# Designing an antibody Fv against a MazF family regulator

The target is a MazF family transcriptional regulator from Actinomycetes.

Target sequence: MKRGEIWTLDDGRSVLVISLDGLEGAYGAVLAIALHPAGRFPDTAMSVTIEEPLPCTAVAVNVQQLRTTRFEEAKLHGSVDAATLARVGQALRAVLDL

Starting Fv, numbered sequentially along each chain: VH: EVQLVQSGAEVKKPGSSVKVSCKASGYTLTIGMIHWVRQAPGQSLEWIGYIKLRSGKADYNQKFKNRATLTVDNPTNTAYMELSSLRSEDTAFYYCVNQQWEGYYWGQGTLVTVSS VL: DIQLTQSPSTLSASVGDRVTITCRASESDLFESDWTLTWFQQKPGKAPKLLMYAVSFLESGVPSRFSGSGSGTEFTLTISSLQPDDFATYYCQQDWDYRLSFGQGTKVEVK

This is the structural model for those sequences.
Amino acid sequence: MKRGEIWTLDDGRSVLVISLDGLEGAYGAVLAIALHPAGRFPDTAMSVTIEEPLPCTAVAVNVQQLRTTRFEEAKLHGSVDAATLARVGQALRAVLDL
Amino acid sequence: EVQLVQSGAEVKKPGSSVKVSCKASGYTLTIGMIHWVRQAPGQSLEWIGYIKLRSGKADYNQKFKNRATLTVDNPTNTAYMELSSLRSEDTAFYYCVNQQWEGYYWGQGTLVTVSS
Amino acid sequence: DIQLTQSPSTLSASVGDRVTITCRASESDLFESDWTLTWFQQKPGKAPKLLMYAVSFLESGVPSRFSGSGSGTEFTLTISSLQPDDFATYYCQQDWDYRLSFGQGTKVEVK
Repeated sequence: MKRGEIWTLDDGRSVLVISLDGLEGAYGAVLAIALHPAGRFPDTAMSVTIEEPLPCTAVAVNVQQLRTTRFEEAKLHGSVDAATLARVGQALRAVLDL
Repeated sequence: EVQLVQSGAEVKKPGSSVKVSCKASGYTLTIGMIHWVRQAPGQSLEWIGYIKLRSGKADYNQKFKNRATLTVDNPTNTAYMELSSLRSEDTAFYYCVNQQWEGYYWGQGTLVTVSS
Repeated sequence: DIQLTQSPSTLSASVGDRVTITCRASESDLFESDWTLTWFQQKPGKAPKLLMYAVSFLESGVPSRFSGSGSGTEFTLTISSLQPDDFATYYCQQDWDYRLSFGQGTKVEVK
């Protein structure tokens, strides 16, 4: 799992990995935000519309710690582009007051 | 559009078993899980367990652990719930439920009636 | 396992009323349990239908008169102006480590 990747987990949830690359090796876990179906959320400072690799909305307040074992049966869709990842980073900074 | 289509209603005698099927149609599930939930007439919802579609791993509500068996047939995208040692209290609608994203989507339900 | 308790169990209301249904969880996980709170609507003889997910997000096709809020162990479903189609039973649900828990239901019926 790498920062910026979108995965569908073994229970059908989809997530965007947001943590520093290599964290999964050090702690056996990553940080991710839950994703929602496209078109269901208004654009805000805390939500980001994503077109590729999977149409969805990322809601920055919905941060979860996920063990790497949650990804063993998961499907990788690809990575968001750098511009999208930057918008997600700004939403996370807003939520975290950074 | 995802649809979960369940097998038809069943009438069973006490002490027998029932096996309910749940087929995903309109797409192929390559990952995810199916939950099984029942509702006795006029009662609330009761979780039975889940099965992961790819691995076939299952977990159960402790109440059903010794009587329920959840299986999946990957080639047909079909999940099964078998309940053994049936009692009259097991008369209920049985539902399969699939999680997609943060949402849960239900099959139409299967009425299982247990009567002597 | 998480236990969910809804209140009230039955609610009598008229068309146009504001209706509030409460769901209380026996415990909370700030990172996962708050985001897994789901509301279903069920009409007699039909399967439960997804109404809201992740506490406050409407399912497609659900009217904007429905809203949800809450965090921790306390969650609410509100219908701002009850319509004839809204007389039904409402259930809250959470998952924890894939295991599902359901509230006992709240029946909204004609006054």

Nothing here is assayed; all structures and effects on binding are a model's predictions.

## 1. VL Y98N

Does the VL Y98N substitution in CDR-L3 tend to improve or spoil predicted binding?

It seems to do neither, so the parent sequence stays. The tyrosine hydrogen-bonds to target D10 and lies against D10, D11 and R70. Asparagine offers only a hydrogen bond to target D11, suggesting that a small polar group can stand in for the ring.

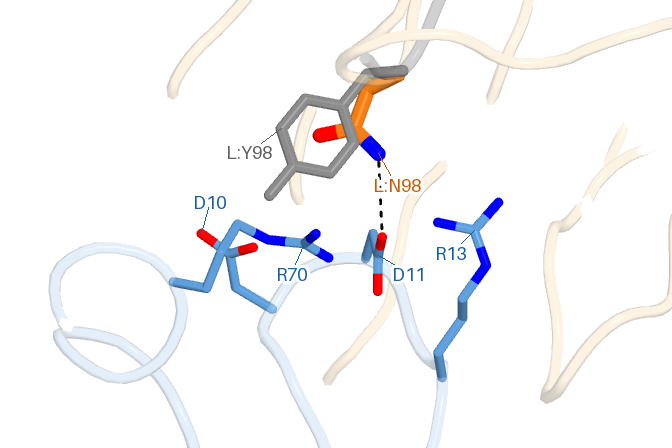
VL Y98N, with the old side chain gray, the new one orange, and target D10, D11, R13 and R70 blue. The close-ups each come from a single predicted structure, whose polar contacts are dashed; only those that persist from model to model count as bonds in the text.

## 2. VH S55N, Q99E and W101N

Should VH S55N, Q99E and W101N together be considered a gain-of-binding mutant?

No, it loses predicted binding and is dropped. In CDR-H3, N101 keeps the backbone hydrogen bond to target G12 but loses tryptophan's packing against S14, L35, H36, P37, L54 and C56. VH E99 brings negative charge near target D11, while VH N55 preserves a hydrogen bond to target E73. Lost packing and repulsion could both contribute.

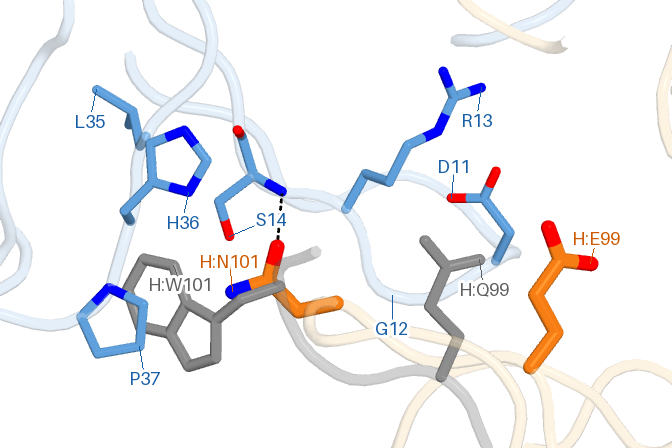
VH W101N and Q99E with target D11, G12, L35, H36 and P37.

## 3. VH W101Q with VL F57I and Y98M

Is it true that VH W101Q with VL F57I and Y98M would leave binding unaffected?

No, predicted binding drops sharply, and the parent sequence stays. The substitutions remove aromatic rings that meet the target around H36, F41 and D10. The mutant cannot be placed reliably, so its contacts are unknown and no single substitution can be blamed.

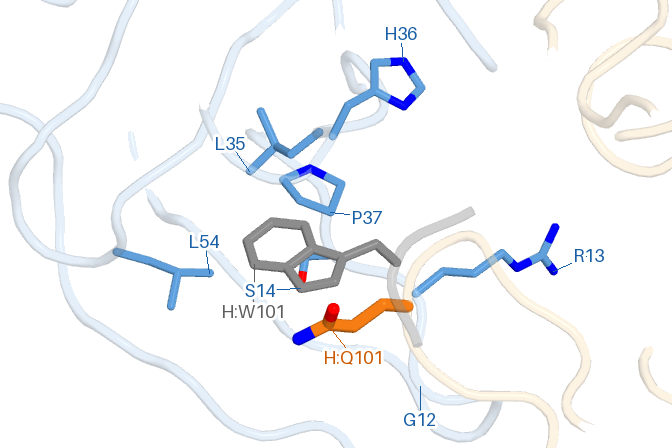
VH W101Q with target G12, L35, H36, P37 and L54.

## 4. VL Y98I

Hypothetically, would VL Y98I make binding worse or better?

Worse, the model predicts, so tyrosine stays. No dependable binding geometry emerges. Isoleucine's side chain cannot hydrogen-bond as tyrosine and asparagine do, which probably makes it a poor neighbour for target D10 and D11.

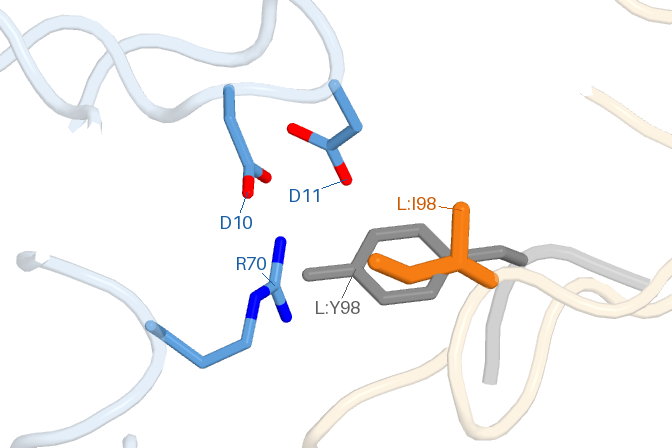
VL Y98I with target D10, D11 and R70.

## 5. VH M33L with VL Y98R

Do VH M33L and VL Y98R together tend to improve or spoil binding?

They improve predicted binding, and this mutant becomes the parent sequence. Arginine forms a salt bridge with target D10, despite the like-charged R70 nearby. In CDR-H1, leucine rests on target D11 as methionine does, and VH K57 gains a salt bridge to target E73. Charge pairing is a plausible cause, though neither substitution is tested alone.

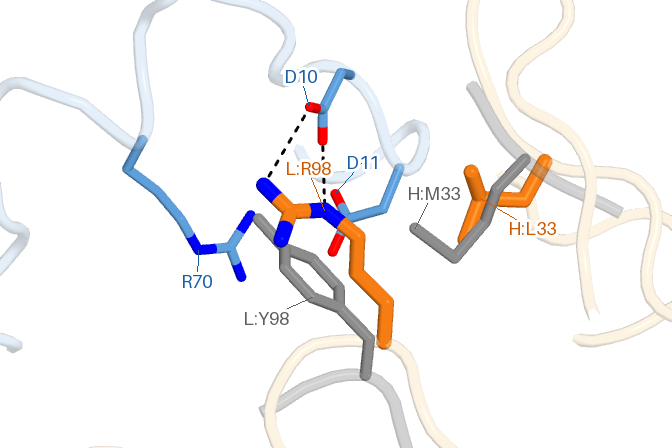
VL Y98R and VH M33L with target D10, D11 and R70.

## 6. VH Y104I

Should VH Y104I in CDR-H3 count as a gain of binding?

No, it is predicted to be neutral and is not kept. A hydrogen bond to target R13 disappears and CDR-H1 loses some contacts, but new ones, including those between CDR-H2 and target E73, may compensate.

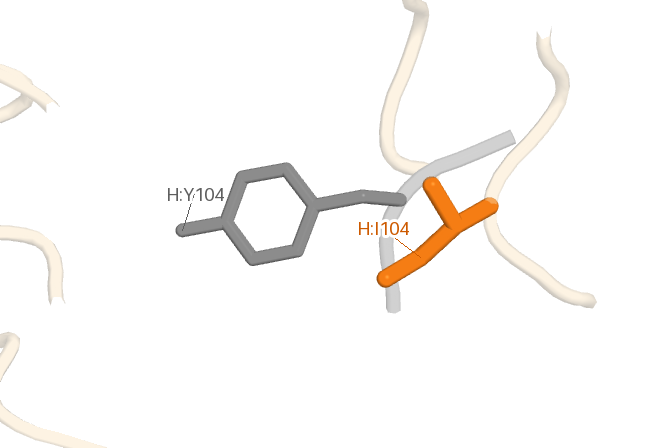
VH Y104I, with the old binder laid onto the new pose and no target residue close enough to draw.

## 7. VL L58V

Is it true that VL L58V would leave binding unaffected?

Yes, predicted binding is essentially unaffected, and leucine stays. Either residue at this CDR-L2 position only grazes target R40, so shortening the side chain probably costs little.

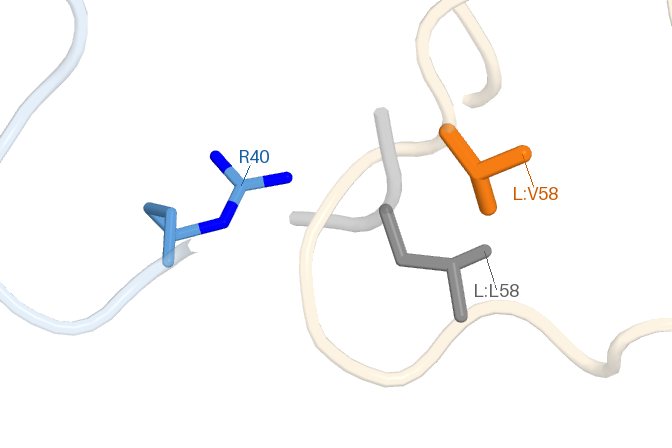
VL L58V with target R40.

## 8. VH Q100G with VL F31M and V55A

Would VH Q100G with VL F31M and V55A make binding worse or better?

Better, by prediction, and all three enter the parent sequence. In CDR-L1, flexible methionine settles against target Q65 and R67, whereas phenylalanine only brushes Q64 and Q65. VH G100 makes little contact, and VL A55 none that lasts. Nearby, VH E102 trades its salt bridge with target R13 for a backbone hydrogen bond to R40. New packing or a loop adjustment allowed by glycine could be responsible.

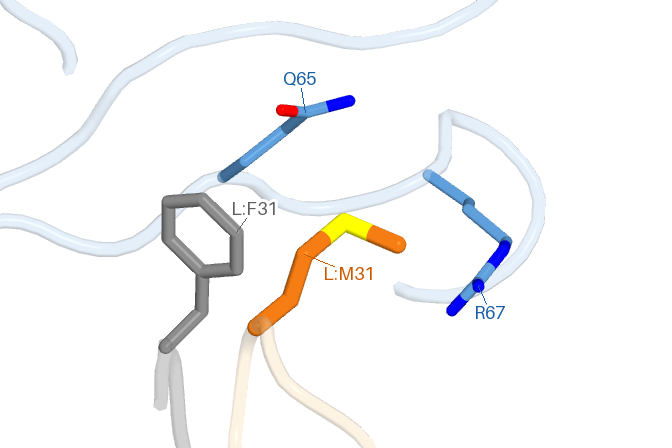
VL F31M with target Q65 and R67.

## 9. VH I31Y with VL W35Y and T36S

Does combining VH I31Y with VL W35Y and T36S improve or spoil binding?

It spoils predicted binding, so the parent sequence stays. VL Y35 keeps target A34 and Q64 but loses the larger ring's reach to R13, V15 and L66. VH Y31 meets target K75 instead of T8 and D10, and VL S36 gives up a faint contact with target R13. Either packing change could explain the decline.

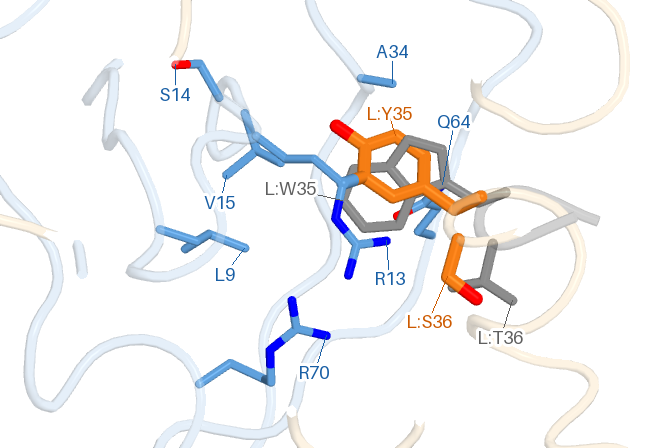
VL W35Y and T36S with target R13, V15, A34 and Q64.

## 10. VL D29Q

Should VL D29Q be considered a gain-of-binding mutant?

No, computed binding is about the same, and aspartate stays. Neither side chain at this CDR-L1 position engages the target steadily, which probably explains why removing the charge matters little.

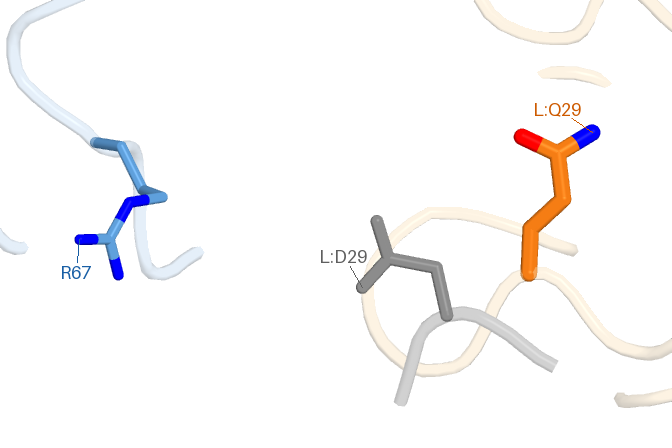
VL D29Q with target R67.

## 11. VH L33S and R54K with VL E32D

Would VH L33S and R54K with VL E32D leave binding unaffected?

No, predicted binding falls steeply, and the mutant is discarded. Small, polar VH S33 loses leucine's packing against target D11, and VH K54 loses arginine's contacts with target A74 and K75. The shorter VL D32 pairs with target R67 instead of R70. Neighbouring VH residues also release target D10, so a looser hold on that loop may contribute.

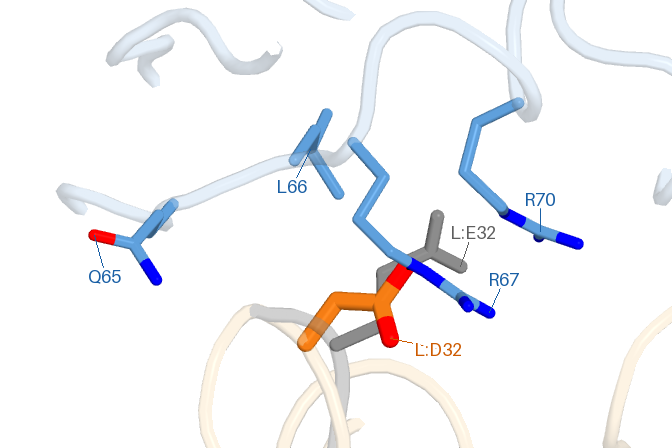
VL E32D with target Q65, L66, R67 and R70, the old binder laid onto the new pose.

## 12. VH I31V

Hypothetically, would VH I31V make binding worse or better?

Worse in the model, so isoleucine stays. It fits against target T8 and D10, while valine, one carbon smaller, only skims the surface. The backbone hydrogen bond between VH G32 and target D10 also goes. Isoleucine's extra reach appears to help seat CDR-H1.

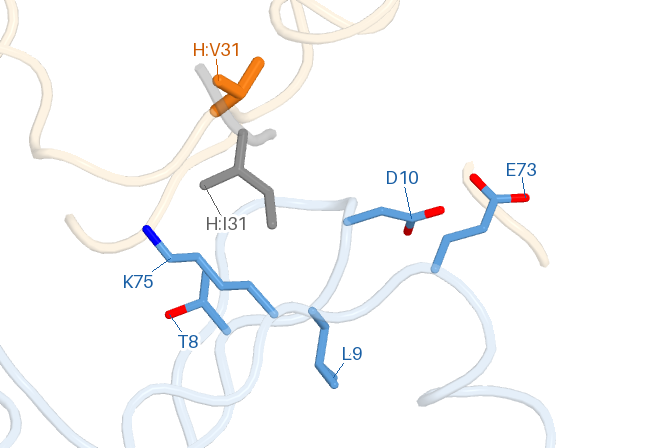
VH I31V with target T8, L9 and D10.

## 13. VH R54P

Does VH R54P in CDR-H2 tend to improve or spoil binding?

It improves predicted binding and joins the parent sequence. Arginine hydrogen-bonds to the backbone of target A74 and leans on K75, whereas proline makes no lasting contact, and other contacts vanish too. These losses do not explain the gain. Proline may stiffen the loop in a useful shape, but that is conjecture.

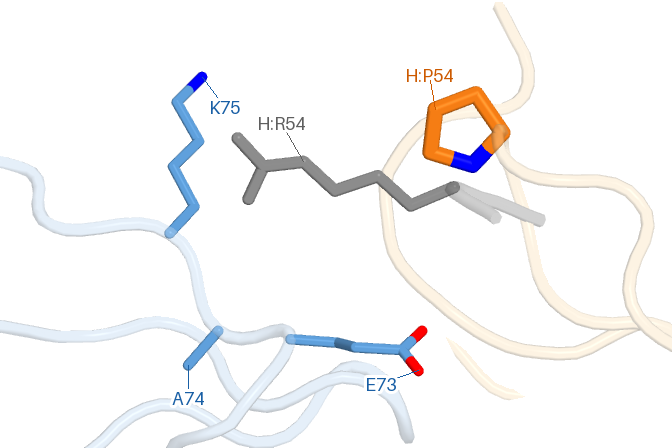
VH R54P with target E73, A74 and K75.

## 14. VH I31T with VL R98H

Should VH I31T with VL R98H count as a gain of binding?

No, it brings a large predicted loss and is dropped. Smaller, more polar threonine gives up isoleucine's packing against target T8, L9, D10 and A74. Histidine, usually uncharged, replaces the salt bridge to target D10 with a hydrogen bond. Both may weaken the hold on the same region.

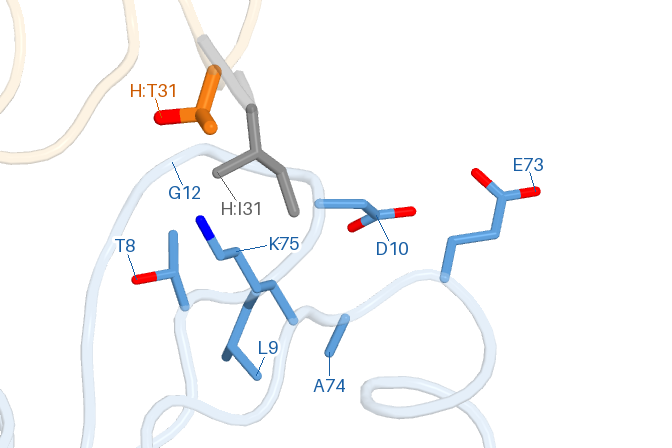
VH I31T with target T8, L9, D10 and A74.

## 15. VL F57Y

Is it true that VL F57Y in CDR-L2 would leave binding unaffected?

Yes, modelled binding hardly moves, and phenylalanine stays. Both rings lie against target H36 and F41. Tyrosine hydrogen-bonds to target N62 instead of packing against it, apparently an even trade.

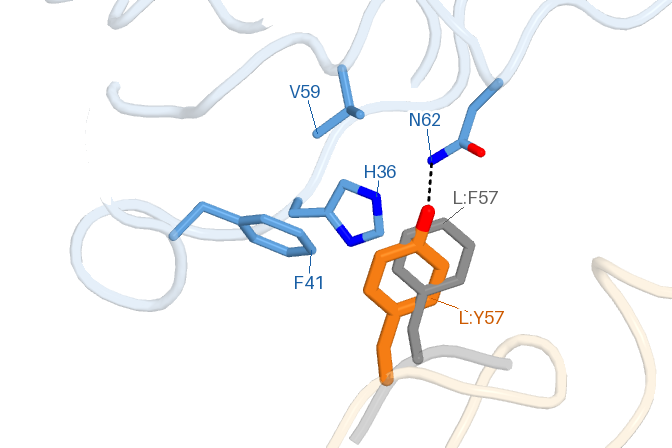
VL F57Y with target H36, F41 and N62.

## 16. VL D29Y

Would VL D29Y make binding worse or better?

Neither, by prediction, so the parent sequence stays. Like aspartate and glutamine, tyrosine finds no steady partner on the target, suggesting that this position tolerates varied chemistry.

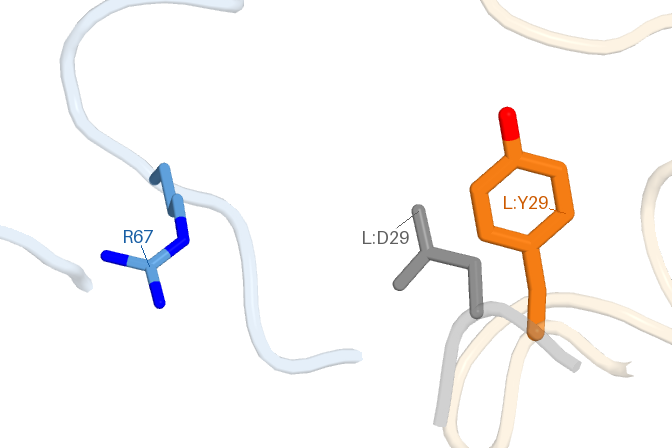
VL D29Y with target R67.

## 17. VH L33F with VL T36N

Do VH L33F and VL T36N together improve or spoil binding?

They spoil predicted binding severely and are not kept. Phenylalanine meets target D10 where leucine meets D11, and VL N36 exchanges a faint contact with target R13 for a hydrogen bond to R70. VH I31 loses some packing, and VH K57 loses its salt bridge to target E73. The bulky ring may displace VH, though asparagine could also contribute.

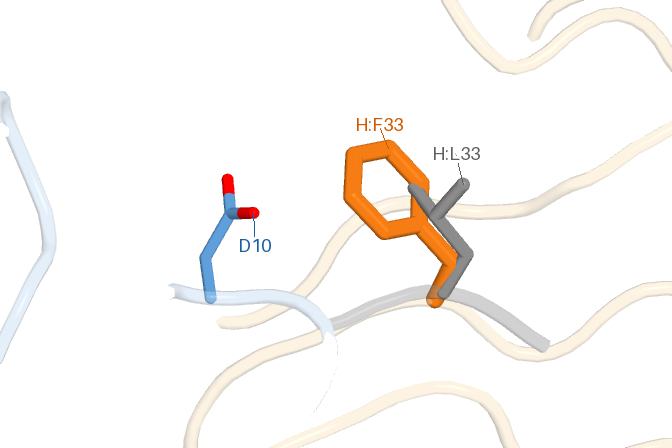
VH L33F with target D10, the old binder laid onto the new pose.

## 18. VL D95Y

Should VL D95Y in CDR-L3 be considered a gain-of-binding mutant?

No, it loses predicted binding, so aspartate stays. Tyrosine removes a negative charge near target D11 and hydrogen-bonds to that residue, but sacrifices the salt bridge to target R13. That bridge seems to be worth more than the new contacts.

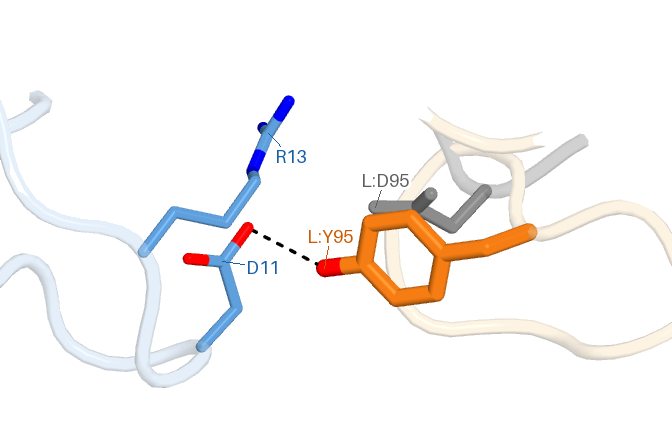
VL D95Y with target D11 and R13.

## What this target wants from a binder

The best design is mutant 13, predicted to bind far better than the starting Fv, with a confidently modelled interface. It carries VH M33L, R54P and Q100G with VL F31M, V55A and Y98R.

Final sequence: VH: EVQLVQSGAEVKKPGSSVKVSCKASGYTLTIGLIHWVRQAPGQSLEWIGYIKLPSGKADYNQKFKNRATLTVDNPTNTAYMELSSLRSEDTAFYYCVNQGWEGYYWGQGTLVTVSS VL: DIQLTQSPSTLSASVGDRVTITCRASESDLMESDWTLTWFQQKPGKAPKLLMYAASFLESGVPSRFSGSGSGTEFTLTISSLQPDDFATYYCQQDWDRRLSFGQGTKVEVK

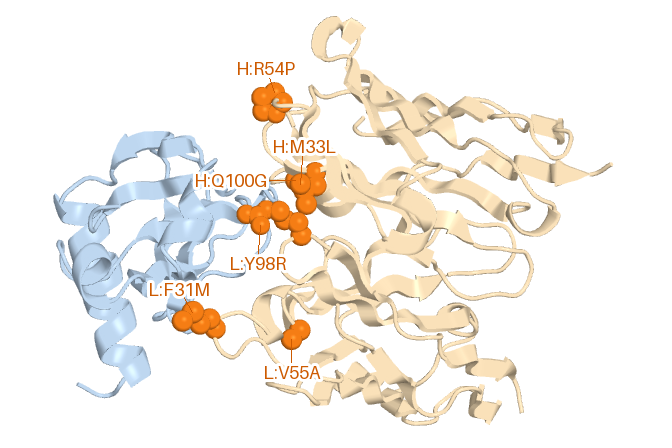
The final complex, with the target pale blue, the binder pale orange and side chains that differ from the start as orange spheres.

The predictions favor large aromatic side chains at VH W101, against target L35, H36 and P37, and at VL W35, against target V15, A34 and L66. VL 57 accepts phenylalanine or tyrosine beside target H36 and F41. Mutants that shrink these residues fare worse, though each carries other substitutions.

Along target T8 to D11, the predictions favor medium-sized aliphatic residues, namely VH I31 and, less certainly, VH L33. Smaller or aromatic replacements appear only in poorer mutants. Proline is favored at VH 54 despite making no steady contact, and VL M31 may add useful packing.

The favored charges complement a mixed surface: VL R98, VH K52 and VH K57 face target D10 or E73, while VL D95, E32 and E59 pair with target R13, R70 and R40, respectively. The predictions argue against an aliphatic side chain at VL 98 and against trading the VL D95 salt bridge for bulk, and they show little to gain from the substitutions tried at VL 29, VL 58 and VH 104.